Editing a minibinder against an acylneuraminate cytidylyltransferase family protein

Our target was an acylneuraminate cytidylyltransferase family protein from Actinomycetota.

Target sequence: MTNVLGLIPARGGSKSIPGKNLVDLGGRPLIAWTIESALNSSLSKVIVSTDSIEIATVCESLGAQVPFMRPEKISTDDSLSIDVVIHALDTLQEDFDSVMLLQPTSPFRSVSDIDDAIKLLFEADSVISVEAVGGKHPARMKFVDTDGYLVDPSFAEDVENMPRQQLSPLYIRSGAIYLTKVDSIRQRTFKGSKSKALIMPSSRSINIDSEFDLQIARALLAGGLL

Starting binder: MKLNAKNLSPEEKLFYIVAYKASDKAKKMYISKILGKDSEEEIDELIKEASKEELKKVVKLGEFYLNYADYFKMSEENKKEVKELLEKIRKRI

Computed backbone of the complex, before any changes:
């Protein structure tokens, strides 16, 4: 019996895509994808943290709870996600073992991704979703200086155009799931000292920050690749 | 700060009224928390108190629900109630 709070952060402002949380994706608002998977999971409670009454009313129409409005001080471009989570815990004053942060910009995480993360949270402070880096491996990265020249970072590959099979396996946080025990959240860390990975396929790991990302997400839906 | 009907502006209350008319799920979650007893007189007063700019935002929300009517599984009664409310608001704009 694990008491897990699902927390969906959704502020009203967005520089990259105006009205991003309510923009159309496959015939539904973007945030609806996250709300639906969260509500169909084993999460104990699903809430939305928003500074926008428009978003709040739509989210409640979708069945998510909005028990408070997010303060303006933590609704800016500079606001840290950990402060949003701490604020939610302080305001609810309910006992939870852990919090799962579910960003609407990762719409394609599934119910099983959520449930698997919850099952993985034992003998660890957190479970964080990741995807394989693939061809965009850090070993292949270069700086470009102000004159347009390539400059190797310290982690550059030793052999030019090394075949991908010879690079060490590496993963990047997908942004889809941060499941963290409350004690670690109170210490202001999502990862904690011991963190387990939930490895997700790339098709479910799309993160929508730009109009281009949104078009990629739409193409994945149209192609049946989810 | 916890959500409280006493702290909502006329615009914000109209946002919830639109959601209430658009969604049977929203009715189960909102009605007694936000509006108490609903009456045409209370809705008319909210429309009178809100600015024209605020009312345009309420109309935009209503149009959002109608645009997603299939997704929200809006009955013909839900659609009718939303359309009638928007018509009343548009007269004020």
């Amino acid at each position: 019996m694990t008491n897990v709070l699902g927390l969906i952060p959704a502020r009203g402002g967005s520089k990259s895509i105006p009205g991003k949380n309510l923009v159309d994706l496959g015939g539904r608002p973007l945030i609806a994808w996250t709300i639906e998977s969260a509500l169909n999971s084993s999460l104990s409670k699903v809430i939305v943290s928003t500074d926008s009454i428009e978003i709040a009313t739509v989210c409640e129409s979708l069945g998510a709870q909005v028990p408070f409005m997010r303060p303006e001080k933590i609704s800016t471009d500079d606001s840290l996600s950990i402060d949003v989570v701490i604020h939610a815990l302080d305001t609810l004053q309910e006992d939870f073992d852990s919090v799962m942060l579910l960003q609407p910009t990762s719409p394609f995480r599934s119910v099983s991704d959520i449930d698997d993360a919850i099952k993985l949270l034992f003998e660890a402070d957190s479970v964080i979703s990741v995807e394989a880096v693939g061809g965009k491996h850090p070993a292949r990265m270069k700086f470009v200086d102000t004159d347009g020249y390539l400059v190797d970072p310290s982690f550059a590959e030793d052999v030019e155009n090394m075949p991908r099979q010879q690079l060490s396996p590496l993963y990047i946080r997908s942004g889809a799931i941060y499941l963290t025990k409350v004690d670690s959240i109170r210490q202001r860390t999502f990862k904690g000292s011991k963190s387990k990975a939930l490895i997700m396929p790339s098709s479910r790991s799309i993160n929508i920050d730009s109009e281009f990302d949104l078009q990629i997400a739409r193409a994945l839906l149209a192609g049946g690749l989810l | 700060m916890k959500l409280n009907a006493k702290n909502l502006s006329p615009e914000e209350k109209l946002f919830y009224i639109v959601a209430y008319k658009a969604s049977d799920k929203a009715k189960k979650m909102y009605i007694s928390k936000i509006l108490g007893k609903d009456s045409e007189e209370e809705i008319d007063e909210l429309i009178k108190e809100a600015s024209k700019e605020e009312l345009k935002k309420v109309v935009k929300l209503g149009e959002f629900y109608l645009n997603y009517a299939d997704y929200f599984k809006m009955s013909e009664e839900n659609k009718k109630e939303v359309k009638e409310l928007l018509e009343k608001i548009r007269k004020r704009i």

Nothing here was measured: every structure was computed, and every effect on binding reflects how a prediction model judged the interface.

Mutant 1. We began with two edits in the binder's first helix, E12->L and Y16->Q. Both original residues rested against target I53, and Y16 also reached target T57. The predicted effect on target engagement was a large reduction relative to the starting binder, which remained the parent sequence, the best design so far. The mutant could not be placed reliably on the target, and this pair alone could not tell us which edit was responsible.

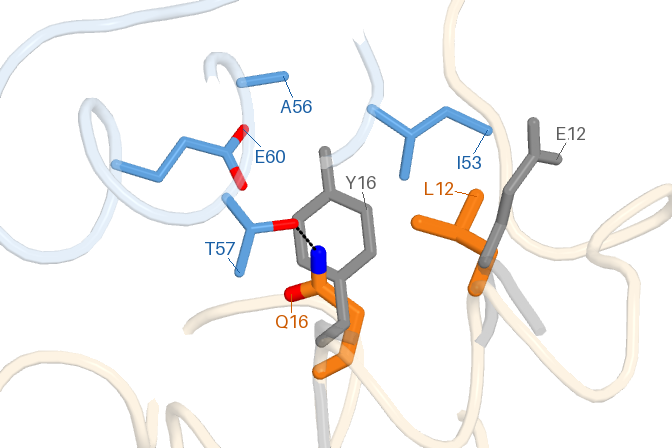
E12->L and Y16->Q beside target I53, A56, T57 and E60, with old side chains in gray, new ones in orange and target residues in blue. Dashes in these pictures mark polar contacts in a single prediction; the text counts only contacts that most of the models share.

Mutant 2. M1->W changed the binder's first residue, which shared a backbone hydrogen bond with target M69. With this edit, the complex was predicted to hold about as before, and the parent sequence stood. Tryptophan lay against target V66 and P67, but the backbone bond disappeared and binder Y30 stopped packing against target E60. Gains and losses may have cancelled.

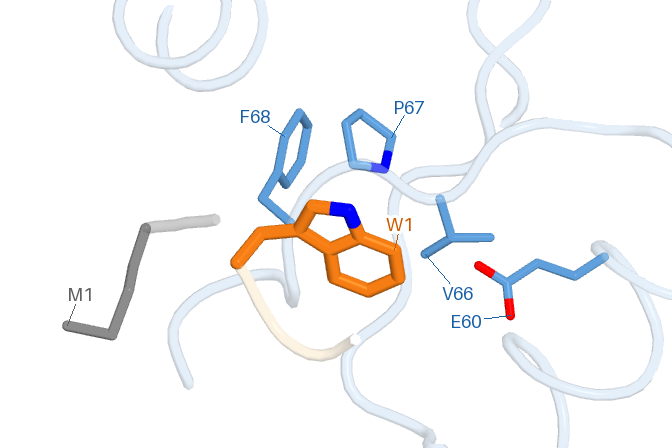
M1->W near target E60, V66, P67 and F68, with the old binder laid onto the new pose.

Mutant 3. L61->Y replaced a leucine in the binder's fourth helix that only grazed target E54, T57 and V58. Binding-wise, the mutant was predicted to be impaired, and it was dropped. No trustworthy placement emerged, so we can only suspect that the large, rigid ring did not fit there.

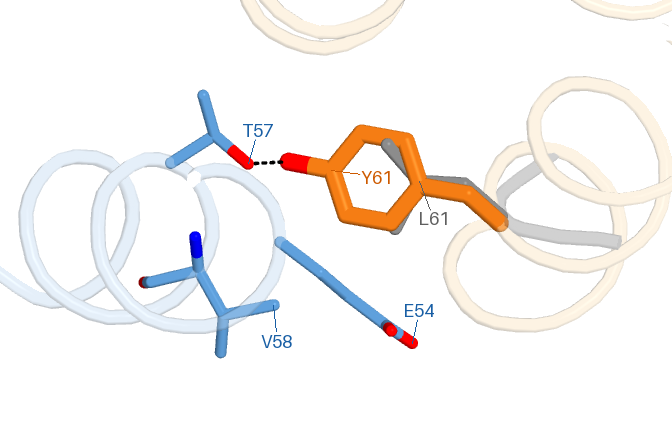
L61->Y with target E54, T57 and V58.

Mutant 4. F64->I, in the same helix, removed a ring that sat against target P29 and V58. Predicted target engagement was comparable to that of the parent sequence, which was retained. Isoleucine just brushed target L22 and E54, while binder Y68 traded its hydrogen bond to target D24 for bonds to the backbone of target L22 and D24. A smaller hydrophobic residue seemed tolerable, perhaps helped by that adjustment.

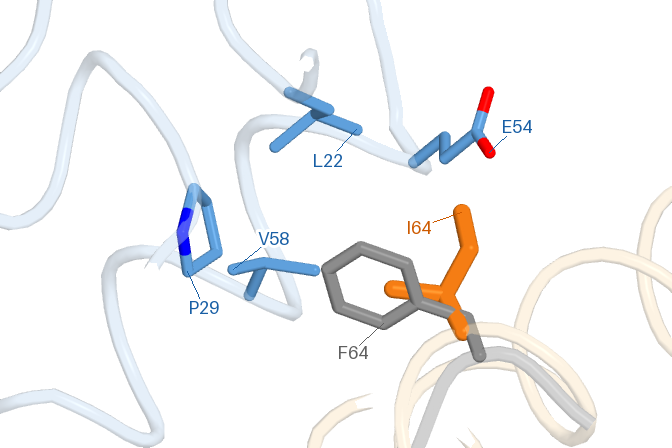
F64->I among target L22, P29, E54 and V58.

Mutant 5. E12->L now came alone, replacing the binder glutamate that leaned on target I53. Owing to this edit, the complex was predicted to weaken, so E12 stayed. Leucine might look like a natural partner for isoleucine, but without a dependable model of the complex, no contacts explained the loss.

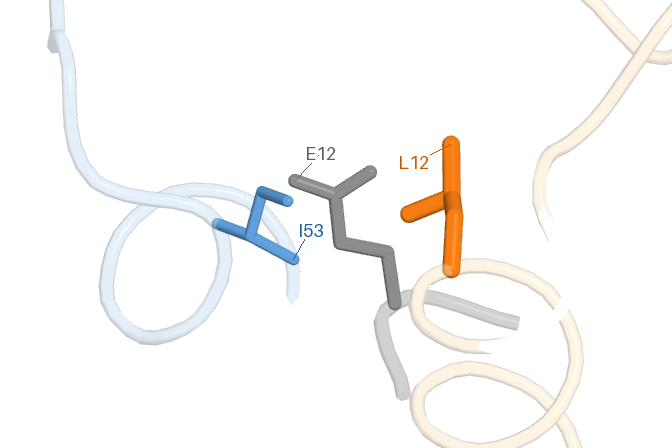
E12->L next to target I53.

Mutant 6. Y71->F took the hydroxyl off a fourth-helix tyrosine that touched target R28, P29, A32, E36 and L62 and hydrogen-bonded to that E36. In predicted binding, the mutant was essentially unchanged, and it was not carried forward. Phenylalanine kept the same packing without the hydrogen bond, suggesting that the ring mattered more than its hydroxyl.

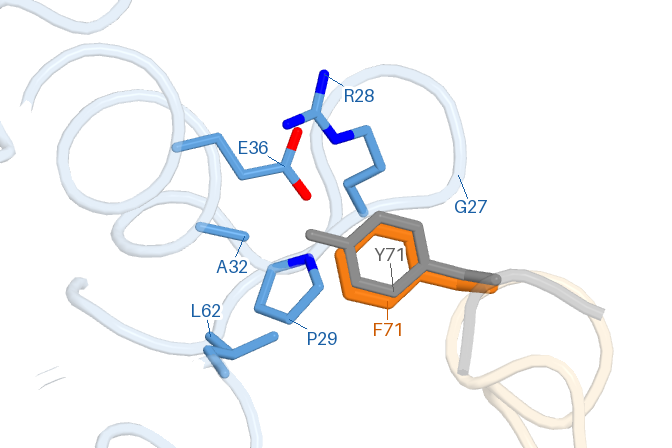
Y71->F with target G27, R28, P29, A32, E36 and L62.

Mutant 7. Y16->N shortened the first-helix residue that covered target I53 and T57. The computed effect on target engagement was a steep drop from the parent sequence, so Y16 stayed. The mutant's position on the target was uncertain. Both glutamine and asparagine had now appeared here in much poorer mutants, plausibly because a small amide cannot cover that patch as a ring does.

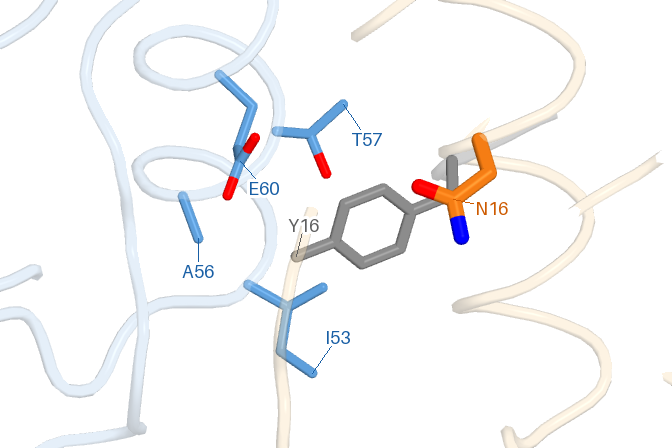
Y16->N facing target I53, A56, T57 and E60.

Mutant 8. F72->M exchanged a fourth-helix ring, lying against target S61 and L62, for a flexible chain. Owing to this edit, the complex was predicted to strengthen greatly, and the mutant became the parent sequence. Methionine touched only target L62; binder Y71 lost that same partner, and binder M1 lost its backbone bond to target M69. These contacts did not explain the gain, though methionine may have fitted with less strain.

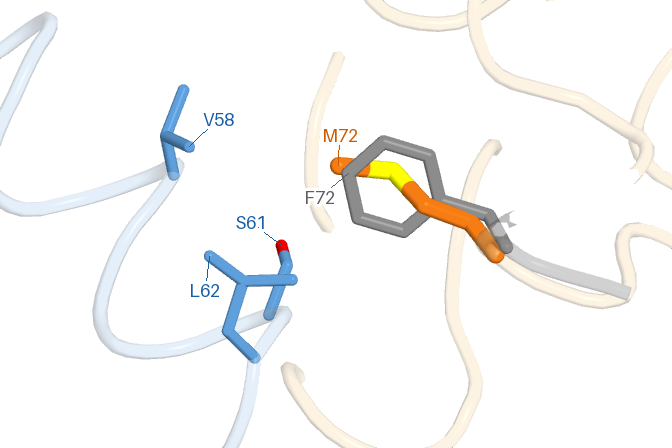
F72->M beside target V58, S61 and L62.

Mutant 9. Y30->R lay in the binder's second helix. The tyrosine had touched target E60 at the start but had no consistent partner in the current parent sequence. Binding-wise, the mutant was predicted to be much improved, and R30 was carried forward with M72. Arginine settled against target E60 and Q65 and formed a salt bridge with the glutamate, the likely source of the gain. Binder M1 and L3 also regained backbone bonds to target M69 and P67, respectively, and L3 met target V66.

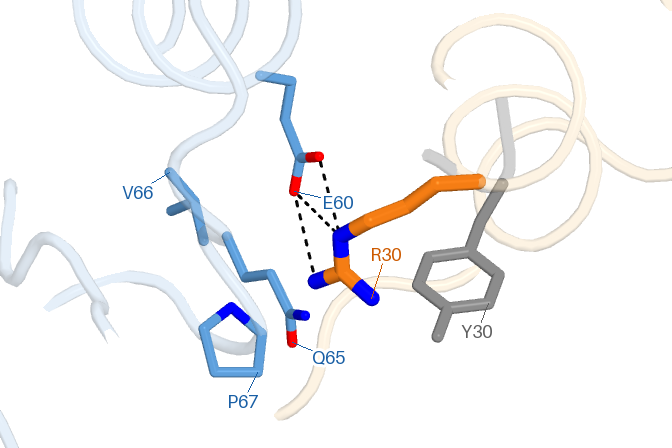
Y30->R with target E60, Q65, V66 and P67.

Mutant 10. K27->F replaced a second-helix lysine that ran along target S61, L62 and G63. Predicted target engagement fell far below that of the parent sequence, and K27 was kept. Phenylalanine only skimmed target E60, and binder I34 lost its contact with that residue. The stiff, uncharged ring probably could not follow the surface as lysine had.

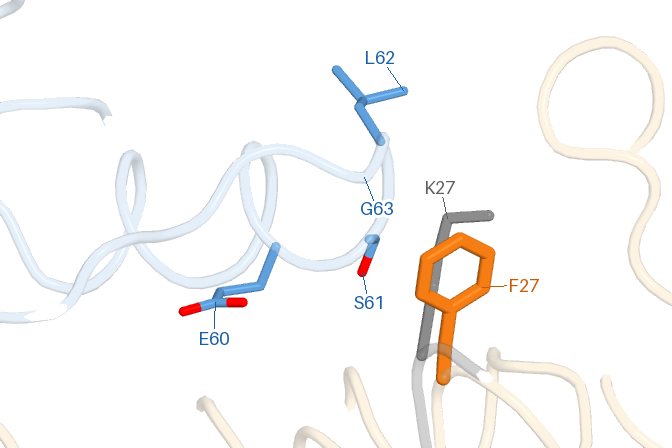
K27->F near target E60, S61, L62 and G63.

Mutant 11. F64->H returned to the binder phenylalanine that now nestled among target L22, P29 and V58. Owing to this edit, the modelled complex weakened sharply, and the parent sequence stood. Histidine kept only P29 of those partners. Binder Y71 lost target P29 and gained target L62, while binder Y68 gained packing against target D24. Since isoleucine had been tolerated earlier, this patch appeared to need hydrophobicity more than a ring.

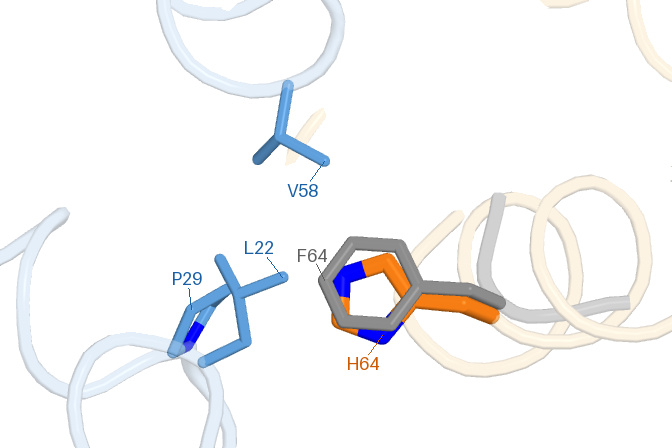
F64->H among target L22, P29 and V58.

Mutant 12. Y65->N changed a fourth-helix tyrosine that lay on target V58 and S61 and hydrogen-bonded to target S61 and the backbone of target T57. As for binding, the mutant was predicted to be about the same, and it was not adopted. Asparagine scarcely reached target S61. Binder M1, K27 and I34 each lost a contact too, while binder Y71 picked up target L62. The contacts left it unclear why this cost so little.

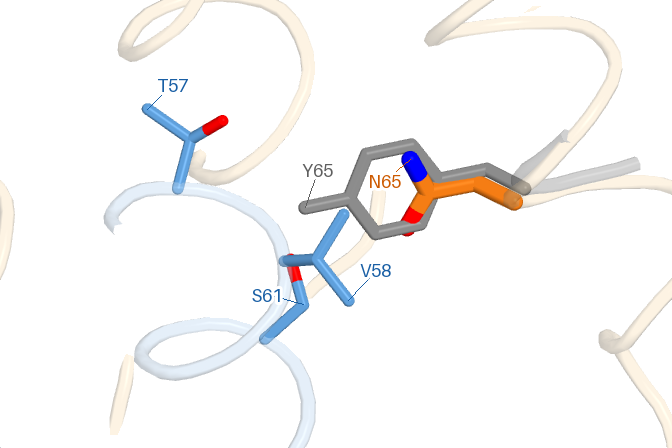
Y65->N beside target T57, V58 and S61.

Mutant 13. L3->I and L61->M came together. L3, in the binder's opening loop, touched target V66, F68 and M69 and shared a backbone bond with target P67; binder L61 lightly met target E54, T57 and V58. The predicted effect on target engagement was an improvement, and both edits entered the parent sequence. I3 kept the old contacts and added packing against target P67, while M61 sat firmly against target E54 and V58. Binder Y65 swapped its hydrogen bond to target S61 for one to the backbone of target V58. Closer packing at either site could have helped, but neither edit was tried alone.

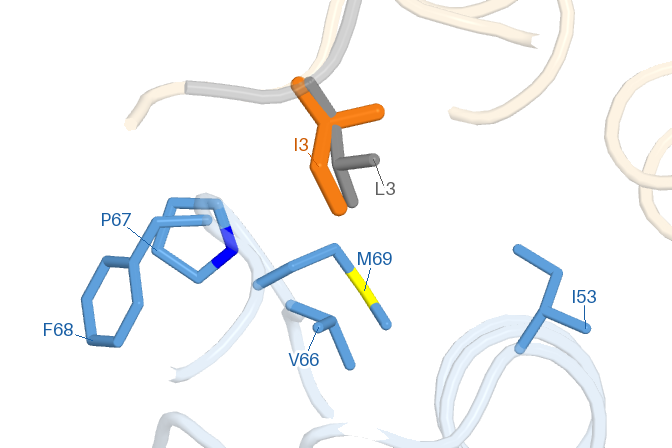
L3->I with target I53, V66, P67, F68 and M69.

Mutant 14. M61->K put a positive charge where the binder methionine met target E54 and V58. Owing to this edit, the complex was expected to be far weaker, so M61 stayed. Lysine touched the same residues but formed no salt bridge with target E54. Binder K2 lost target T91, and binder Y65 regained its bond to target S61. Partly burying an unpaired charge was a plausible cost.

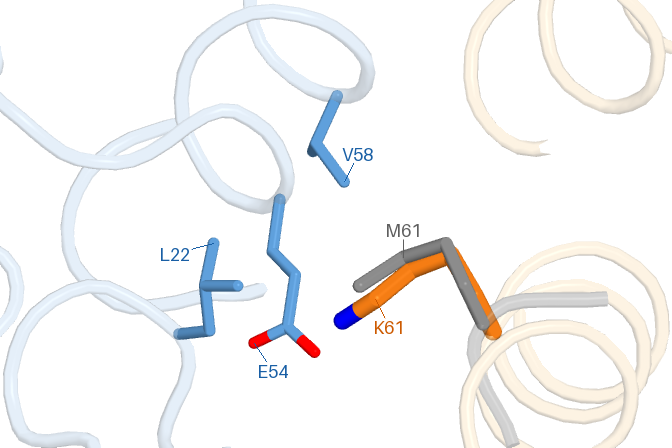
M61->K near target L22, E54 and V58.

Mutant 15. R30->N removed the binder arginine that contacted target Q65 and paired with target E60. Binding-wise, the mutant was predicted to be severely impaired, and it was set aside. Asparagine found no lasting partner, and binder K27 let go of target S61, L62 and G63, while binder S23 and K25 took up target S61 and G63, respectively. Like tyrosine, asparagine offered no charge for the glutamate, supporting the idea that the salt bridge mattered.

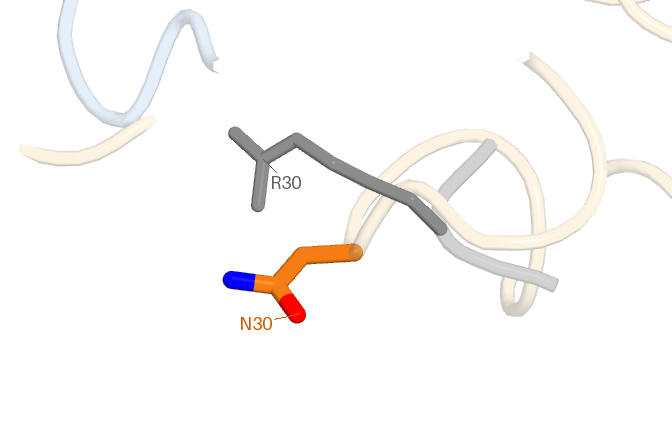
R30->N, with the old binder laid onto the new pose and no target residue close enough to be drawn.

Mutant 16. Y68->N replaced a fourth-helix tyrosine that stretched over target G27, R28 and P29 and hydrogen-bonded to target D24. Computed target engagement was greatly reduced relative to the parent sequence, and Y68 remained. Asparagine made only glancing contact with target G27 and P29. New bonds from binder S23 and Y65 to target S61 apparently did not compensate. The side chain was probably too short to cover the loop or reach the aspartate.

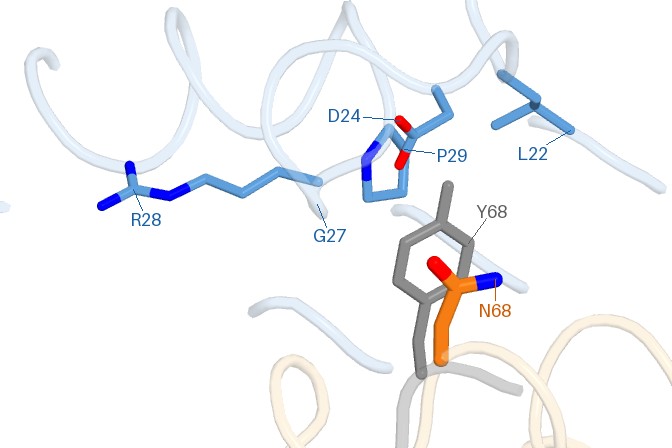
Y68->N with target L22, D24, G27, R28 and P29.

The best design overall was mutant 13, carrying L3->I, Y30->R, L61->M and F72->M. It was predicted to bind far better than the starting binder, with a confidently modelled interface.

Final binder: MKINAKNLSPEEKLFYIVAYKASDKAKKMRISKILGKDSEEEIDELIKEASKEELKKVVKMGEFYLNYADYMKMSEENKKEVKELLEKIRKRI

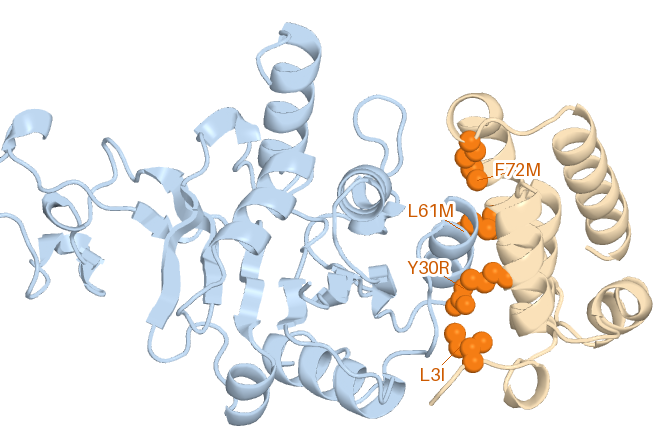
The whole final complex, with the target in pale blue, the binder in pale orange and side chains that differ from the start as orange spheres.

So what did this target want from a binder? Around target E60 through Q65, the predictions favored long, positively charged side chains: arginine at binder position 30 for the salt bridge, and lysine at 27 along the neighboring surface. They favored tyrosine at binder position 16, over target I53 and T57, and at 68, across the target loop from D24 to P29. Binder position 64 suited a hydrophobic residue, and 71 an aromatic ring with or without a hydroxyl. Methionine was strongly preferred to phenylalanine at binder position 72. Binder I3 and M61 were favored as a pair, with the opening loop bonded backbone to backbone to the target, while binder positions 1 and 65 tolerated the edits tried.

On the binder side, the predictions argued against small amides at 16, 30 and 68, leucine at 12, phenylalanine at 27, histidine at 64, and either a bulky ring or a positive charge at 61.